Tuning a minibinder against an Acidovorax DUF4274 protein

The target is a DUF4274 domain-containing protein from an unclassified Acidovorax. Its site is a mostly helical surface that mixes aromatic and aliphatic side chains with acidic ones.

Target sequence: MTPTHTVDRVAQALECGYDEMCTLVTHFTTSDQLDRFSRSYNANDGFEPLCCVVGHPECGAGTALFIYWQFHELLGDPQARATLDGEPARWNANALLCAIEQRYPDGFRLQGIACDPIADCARAFGPAYVESIRAQHKGSPLMQPPPAPSDAKESPR

The starting binder, 68 residues long: SKEEKEKFEKERDELEKKFHELMSQPNPDKEEMEKLLEELKKTFNKYDKYRQWRIYAQIVVLESAIAQ

Modelled complex:
Amino acid sequence: MTPTHTVDRVAQALECGYDEMCTLVTHFTTSDQLDRFSRSYNANDGFEPLCCVVGHPECGAGTALFIYWQFHELLGDPQARATLDGEPARWNANALLCAIEQRYPDGFRLQGIACDPIADCARAFGPAYVESIRAQHKGSPLMQPPPAPSDAKESPR
Amino acid sequence: SKEEKEKFEKERDELEKKFHELMSQPNPDKEEMEKLLEELKKTFNKYDKYRQWRIYAQIVVLESAIAQ
């Protein structure tokens, strides 16, 4: 038995009750933990734990970009986003998206993710679809590829 | 289970195709939008174990479009 397999804080956070998730997320210490949580979290229960992720000091810019582009239909539809105005954070994807927009990229750690969520979107729906979103967000750094993965400074070859 | 995840993924992908085909039309039919919205809501609630952010966004877009 190795000690590295006895505790997984991300699994603990994913398995706890909704009201405790933000507390457990605030105890994460690495960008990797925040990224792993964000990829596995079932957002049917609400978006507050993702708000806690993007508010965490260790949240990487790549994780923020990943979360942002999971809502790509909303990114292309400002009228739909506006229907969420005033909704509580639990059920307000627009509040989450605005929180990312206000801080990206300099409010996040300069650490990325292994995937490119914009390229994934272009592969799934075509480059014209992504371009239609980009046209509505001219000048936004959220329309650019993520920075290199969090371990890229020591990049294995 | 693996079988349940695969069934969810199949339903999700079929609904996503329907969404993009319908919403690419210049004047999507309101009755078709309402029907698709109900299908999305059923799938969203039926498979609450699996991450469904894509379905959520489609629901919000359809509700906005129908209200217009």

Structures and outcomes alike are a model's predictions about the interface, not measurements.

At the start, the binder's third helix lays W53, Y56, A57 and V60 across a hydrophobic stretch that includes target F47, F71, L74 and L84. Its first helix reaches target E73, F125 and Y129. Each mutant is made from the best design so far, the parent, and compared with it.

The first mutant, R54→Y with Q58→Y, ranks far lower than the parent. On the third helix, Q58 hydrogen-bonds to target E73, while R54 only grazes it. The mutant cannot be placed reliably, but bulky rings may be poor substitutes for flexible polar side chains beside that acid.

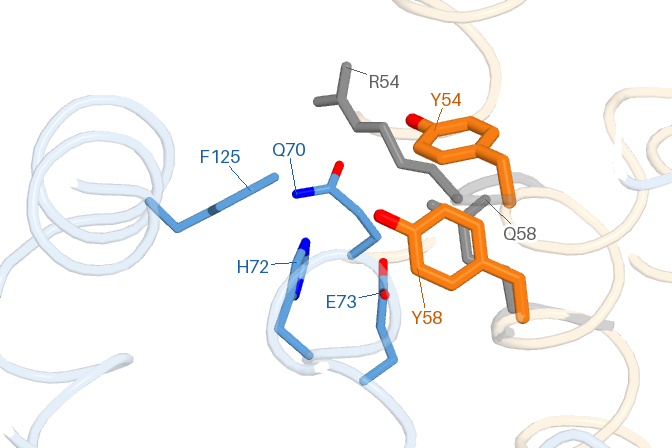
R54→Y and Q58→Y laid onto the parent's pose near target Q70, H72, E73 and F125, with old side chains gray, new ones orange and target residues blue. These views use one predicted model apiece and draw its polar contacts as dashes; some don't hold up in repeat predictions, and the text doesn't count them.

With H20→F and Q52→M, predicted affinity falls sharply. H20, on the first helix, rests against target F125 and Y129, and loop residue Q52 brushes target N44. Both swaps remove hydrogen-bonding groups, which may matter, but there is no dependable structure to check.

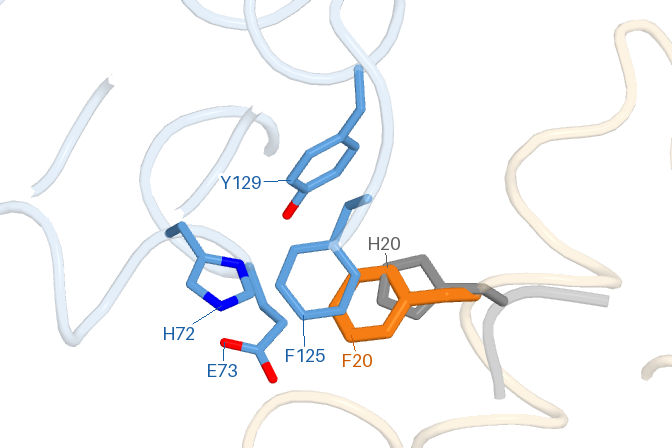
H20→F beside target H72, E73, F125 and Y129.

Pairing E16→F with R51→H improves the modelled interface. On the first helix, E16 touches target F125 but sits near the like charge of target E73. F16 makes no lasting contact, so any benefit there plausibly comes from removing repulsion. In the loop, R51's hydrogen bond to the backbone of target R39 gives way to H51 lying against target W91. Either swap could be responsible, and both carry forward.

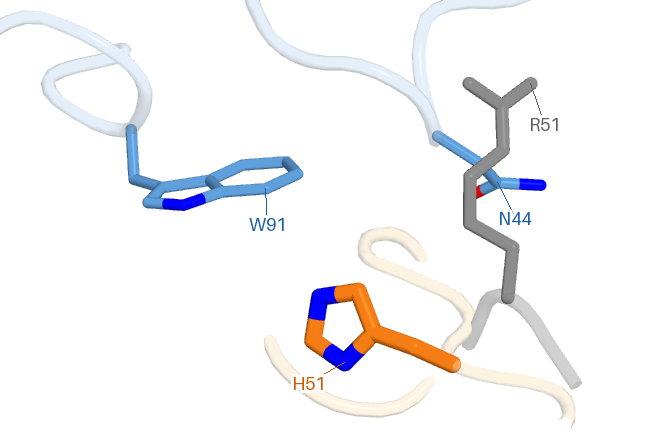
R51→H near target N44 and W91, with the old binder laid onto the new pose.

F19→V with Q52→R scores far below this new parent, in which first-helix F19 leans on target E73 and Q52 hydrogen-bonds to target N44. Valine may be too short and arginine too long to keep those contacts, though the mutant's position is uncertain.

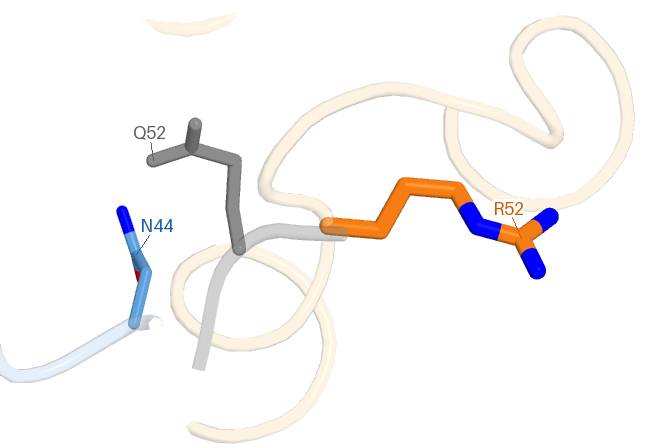
Q52→R near target N44, overlaid on the parent's pose.

H20→R with V61→G ranks much lower. The parent's H20 nestles among target E73, F125 and Y129, and third-helix V61 meets target E73 and D77. No clear binding arrangement emerges, perhaps because arginine lacks the ring, or because glycine removes packing and loosens the helix.

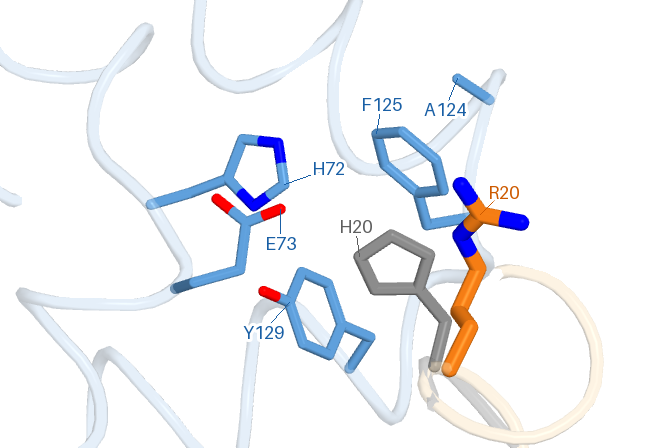
H20→R on the parent's pose, near target H72, E73, F125 and Y129.

Under Q52→R and Y56→N, the modelled interface deteriorates badly. Y56 touches target L84 and hydrogen-bonds to target E87, whereas the smaller N56 meets target T83 instead. R52 loses glutamine's hydrogen bond to target N44, and the bond from the binder's W53 backbone to that residue goes too. The start of the third helix seems to lose its anchoring.

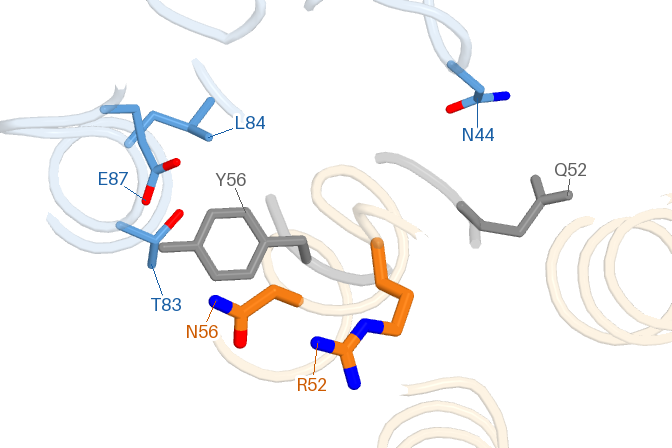
Y56→N and Q52→R with target N44, T83, L84 and E87.

Predicted affinity falls steeply with R54→N and S64→G. In this parent, R54 forms a salt bridge with target E73 and hydrogen-bonds to target H72 and the Q70 backbone; the shorter, neutral asparagine hardly reaches them. Farther along the helix, glycine gives up S64's hydrogen bond to target D77. The binder shifts, and its H20 loses contact with target E73, F125 and Y129.

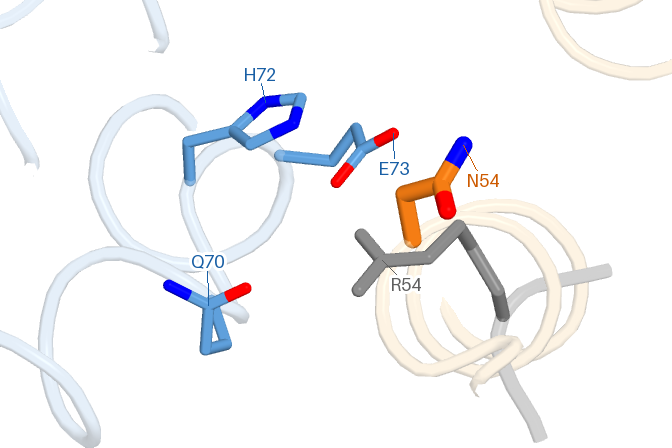
R54→N beside target Q70, H72 and E73.

The mutant carrying S24→I and S64→W scores far below the parent. First-helix S24 sits against target Y129, and S64 lies by target D77 and A80. These spots may have room only for small side chains, although no trustworthy pose is available to show a clash.

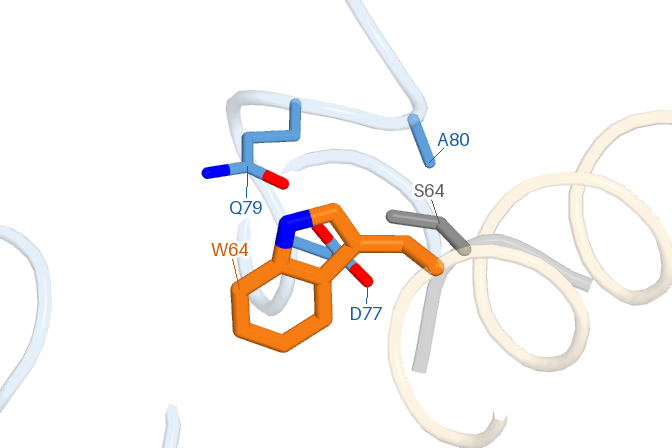
S64→W on the parent's pose, near target D77, Q79 and A80.

M23→L with V61→L ranks far lower. First-helix M23 only skims target S132, while V61 contacts target E73 and D77. The mutant finds no convincing placement, and the contacts do not explain why such conservative swaps cost so much.

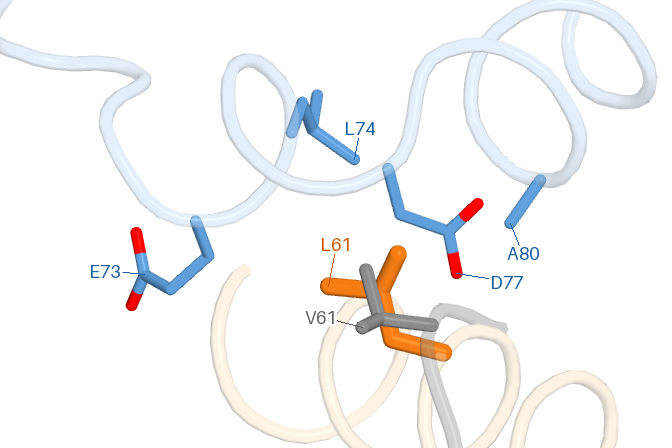
V61→L among target E73, L74, D77 and A80.

Swapping R54→L and Q68→R makes the modelled interface deteriorate greatly. At the binder's tip, R68 keeps glutamine's hydrogen bond to target Q79. L54 still touches target H72 and E73 but cannot supply arginine's hydrogen bonds or salt bridge, making it the likelier culprit. The binder moves, parting H51 from target W91 and W53 from target N44.

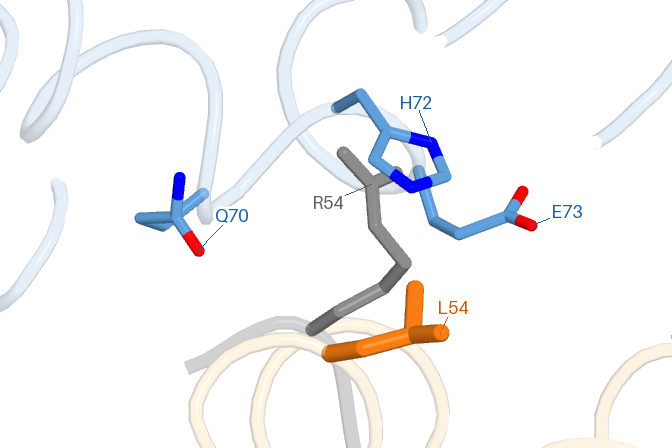
R54→L near target Q70, H72 and E73, with the old binder overlaid on the new pose.

For F19→M with Y56→M, predicted affinity falls a long way. Flexible chains replace the rings that meet target E73 and L84, and the hydroxyl that bonds to target E87 disappears. Losing the rings' rigid shape may be the problem, but the modelled complex is too uncertain to say.

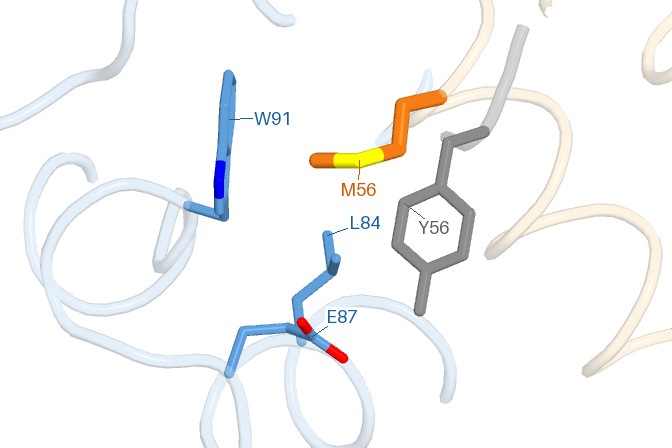
Y56→M beside target L84, E87 and W91.

With H20→Y and Y56→H, predicted affinity rises. Y20 keeps histidine's contacts with target E73, F125 and Y129, reaches target H72, and adds a hydrogen bond to target E73. H56 only grazes target L84 and E87, losing tyrosine's hydrogen bond. The gain therefore probably comes from Y20, whose hydroxyl offers something the earlier phenylalanine could not, though neither swap is tested alone. Both pass into the new parent.

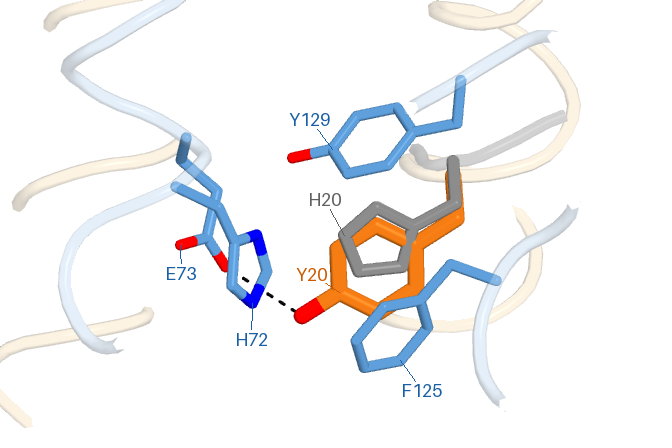
H20→Y among target H72, E73, F125 and Y129.

H51→S with W53→R scores far below that parent. H51 lies against target W91, and W53 fits among target A43, N44, F47 and F71. The mutant has no well-defined pose. Putting a charge into that largely hydrophobic patch is likely costly, and serine offers target W91 little surface.

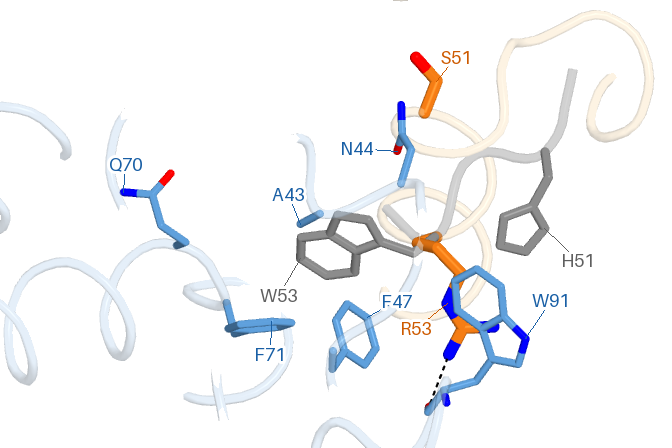
W53→R and H51→S with target A43, N44, F47, F71 and W91.

Near the binder's C-terminus, A65→E with Q68→L ranks much lower. A65 sits at the edge of target D77, where glutamate could be repelled, and leucine cannot reproduce Q68's hydrogen bond to target Q79. Both explanations are tentative, since the mutant's placement is unreliable.

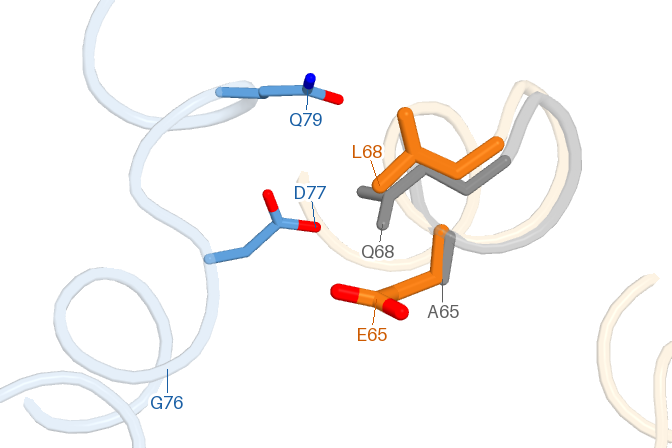
Q68→L and A65→E on the parent's pose, near target G76, D77 and Q79.

After W53→L and A57→P, the modelled interface deteriorates severely. L53 leaves tryptophan's patch and merely brushes target W91. P57 keeps alanine's contact with target L74 and adds target E73, but proline tends to distort a helix. The binder's R54 also trades its hydrogen bonds to target Q70 and H72 for contact with target W91, suggesting that the disturbance spreads.

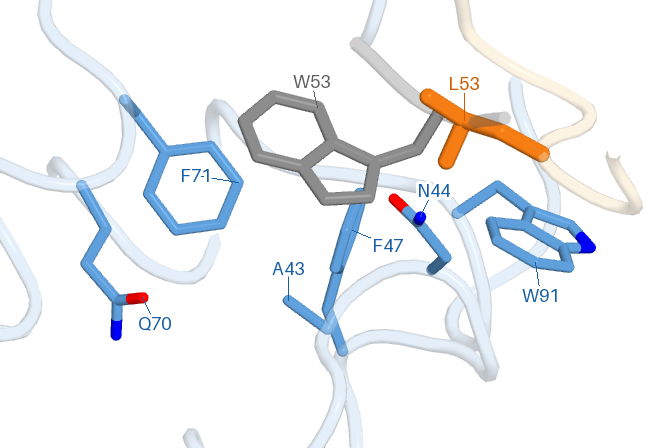
W53→L with target A43, N44, F47, F71 and W91.

V60→T with V61→I scores far below the parent. V60 rests on target A80 and L84, and V61 now on target L74 and D77. Neither replacement holds a steady contact, and the binder shifts, taking Y20 and S24 off target Y129. Threonine's polarity or isoleucine's extra bulk may spoil a close fit.

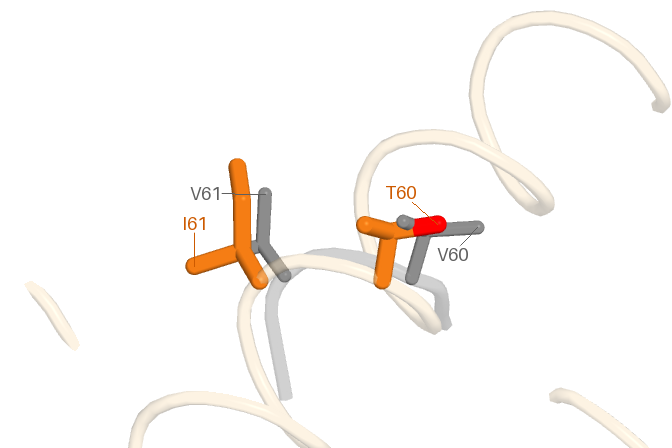
V61→I and V60→T, with the old binder laid onto the new pose.

Combining Q58→E with V61→R makes predicted affinity fall sharply. Glutamate would put a negative charge where Q58 hydrogen-bonds to target E73. Arginine might pair with target D77, but it is a poor match for valine's seat on target L74. Without a reliable structure, these remain inferences.

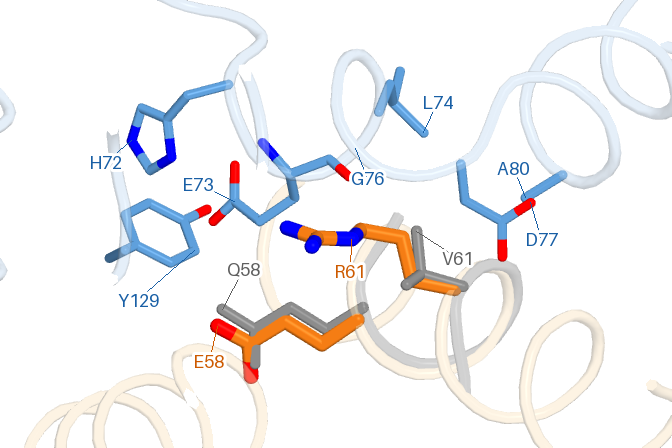
V61→R and Q58→E on the parent's pose, near target E73, L74, D77 and A80.

The best design overall carries E16→F, H20→Y, R51→H and Y56→H. It ranks far higher than the start, and its interface is predicted with confidence.

Its sequence: SKEEKEKFEKERDELFKKFYELMSQPNPDKEEMEKLLEELKKTFNKYDKYHQWRIHAQIVVLESAIAQ

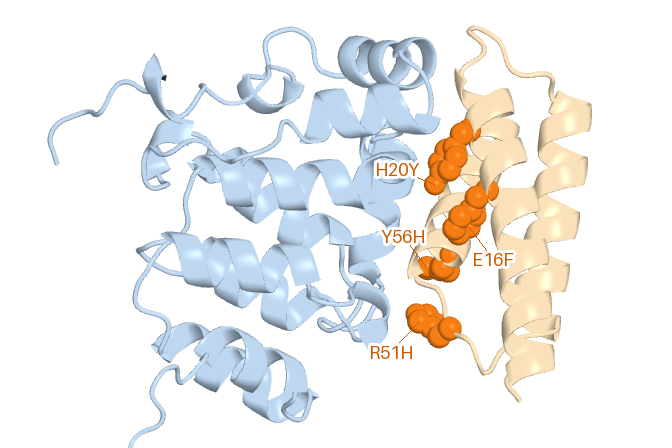
The whole final complex, with the target pale blue, the binder pale orange and side chains that differ from the start as orange spheres.

The predictions favor a binder that caters to target E73: arginine at 54 for a salt bridge, glutamine at 58 and tyrosine at 20 for hydrogen bonds, phenylalanine at 19 for packing, and no acid nearby at 16 or 58. They also favor rings against the target's aromatics, with binder W53 on target F47 and F71, H51 on target W91, and Y20 on target F125 and Y129. Compact hydrophobic residues at 57, 60 and 61 cover target L74, A80 and L84, while polar S64 and Q68 bond to target D77 and Q79.

Because every swap comes paired with another, rules for single positions are inferences. Still, the predictions argue against charge at 53, neutral replacements at 54, proline or glycine in the third helix, bulk at 24 and 64, and even modest changes to the valines at 60 and 61.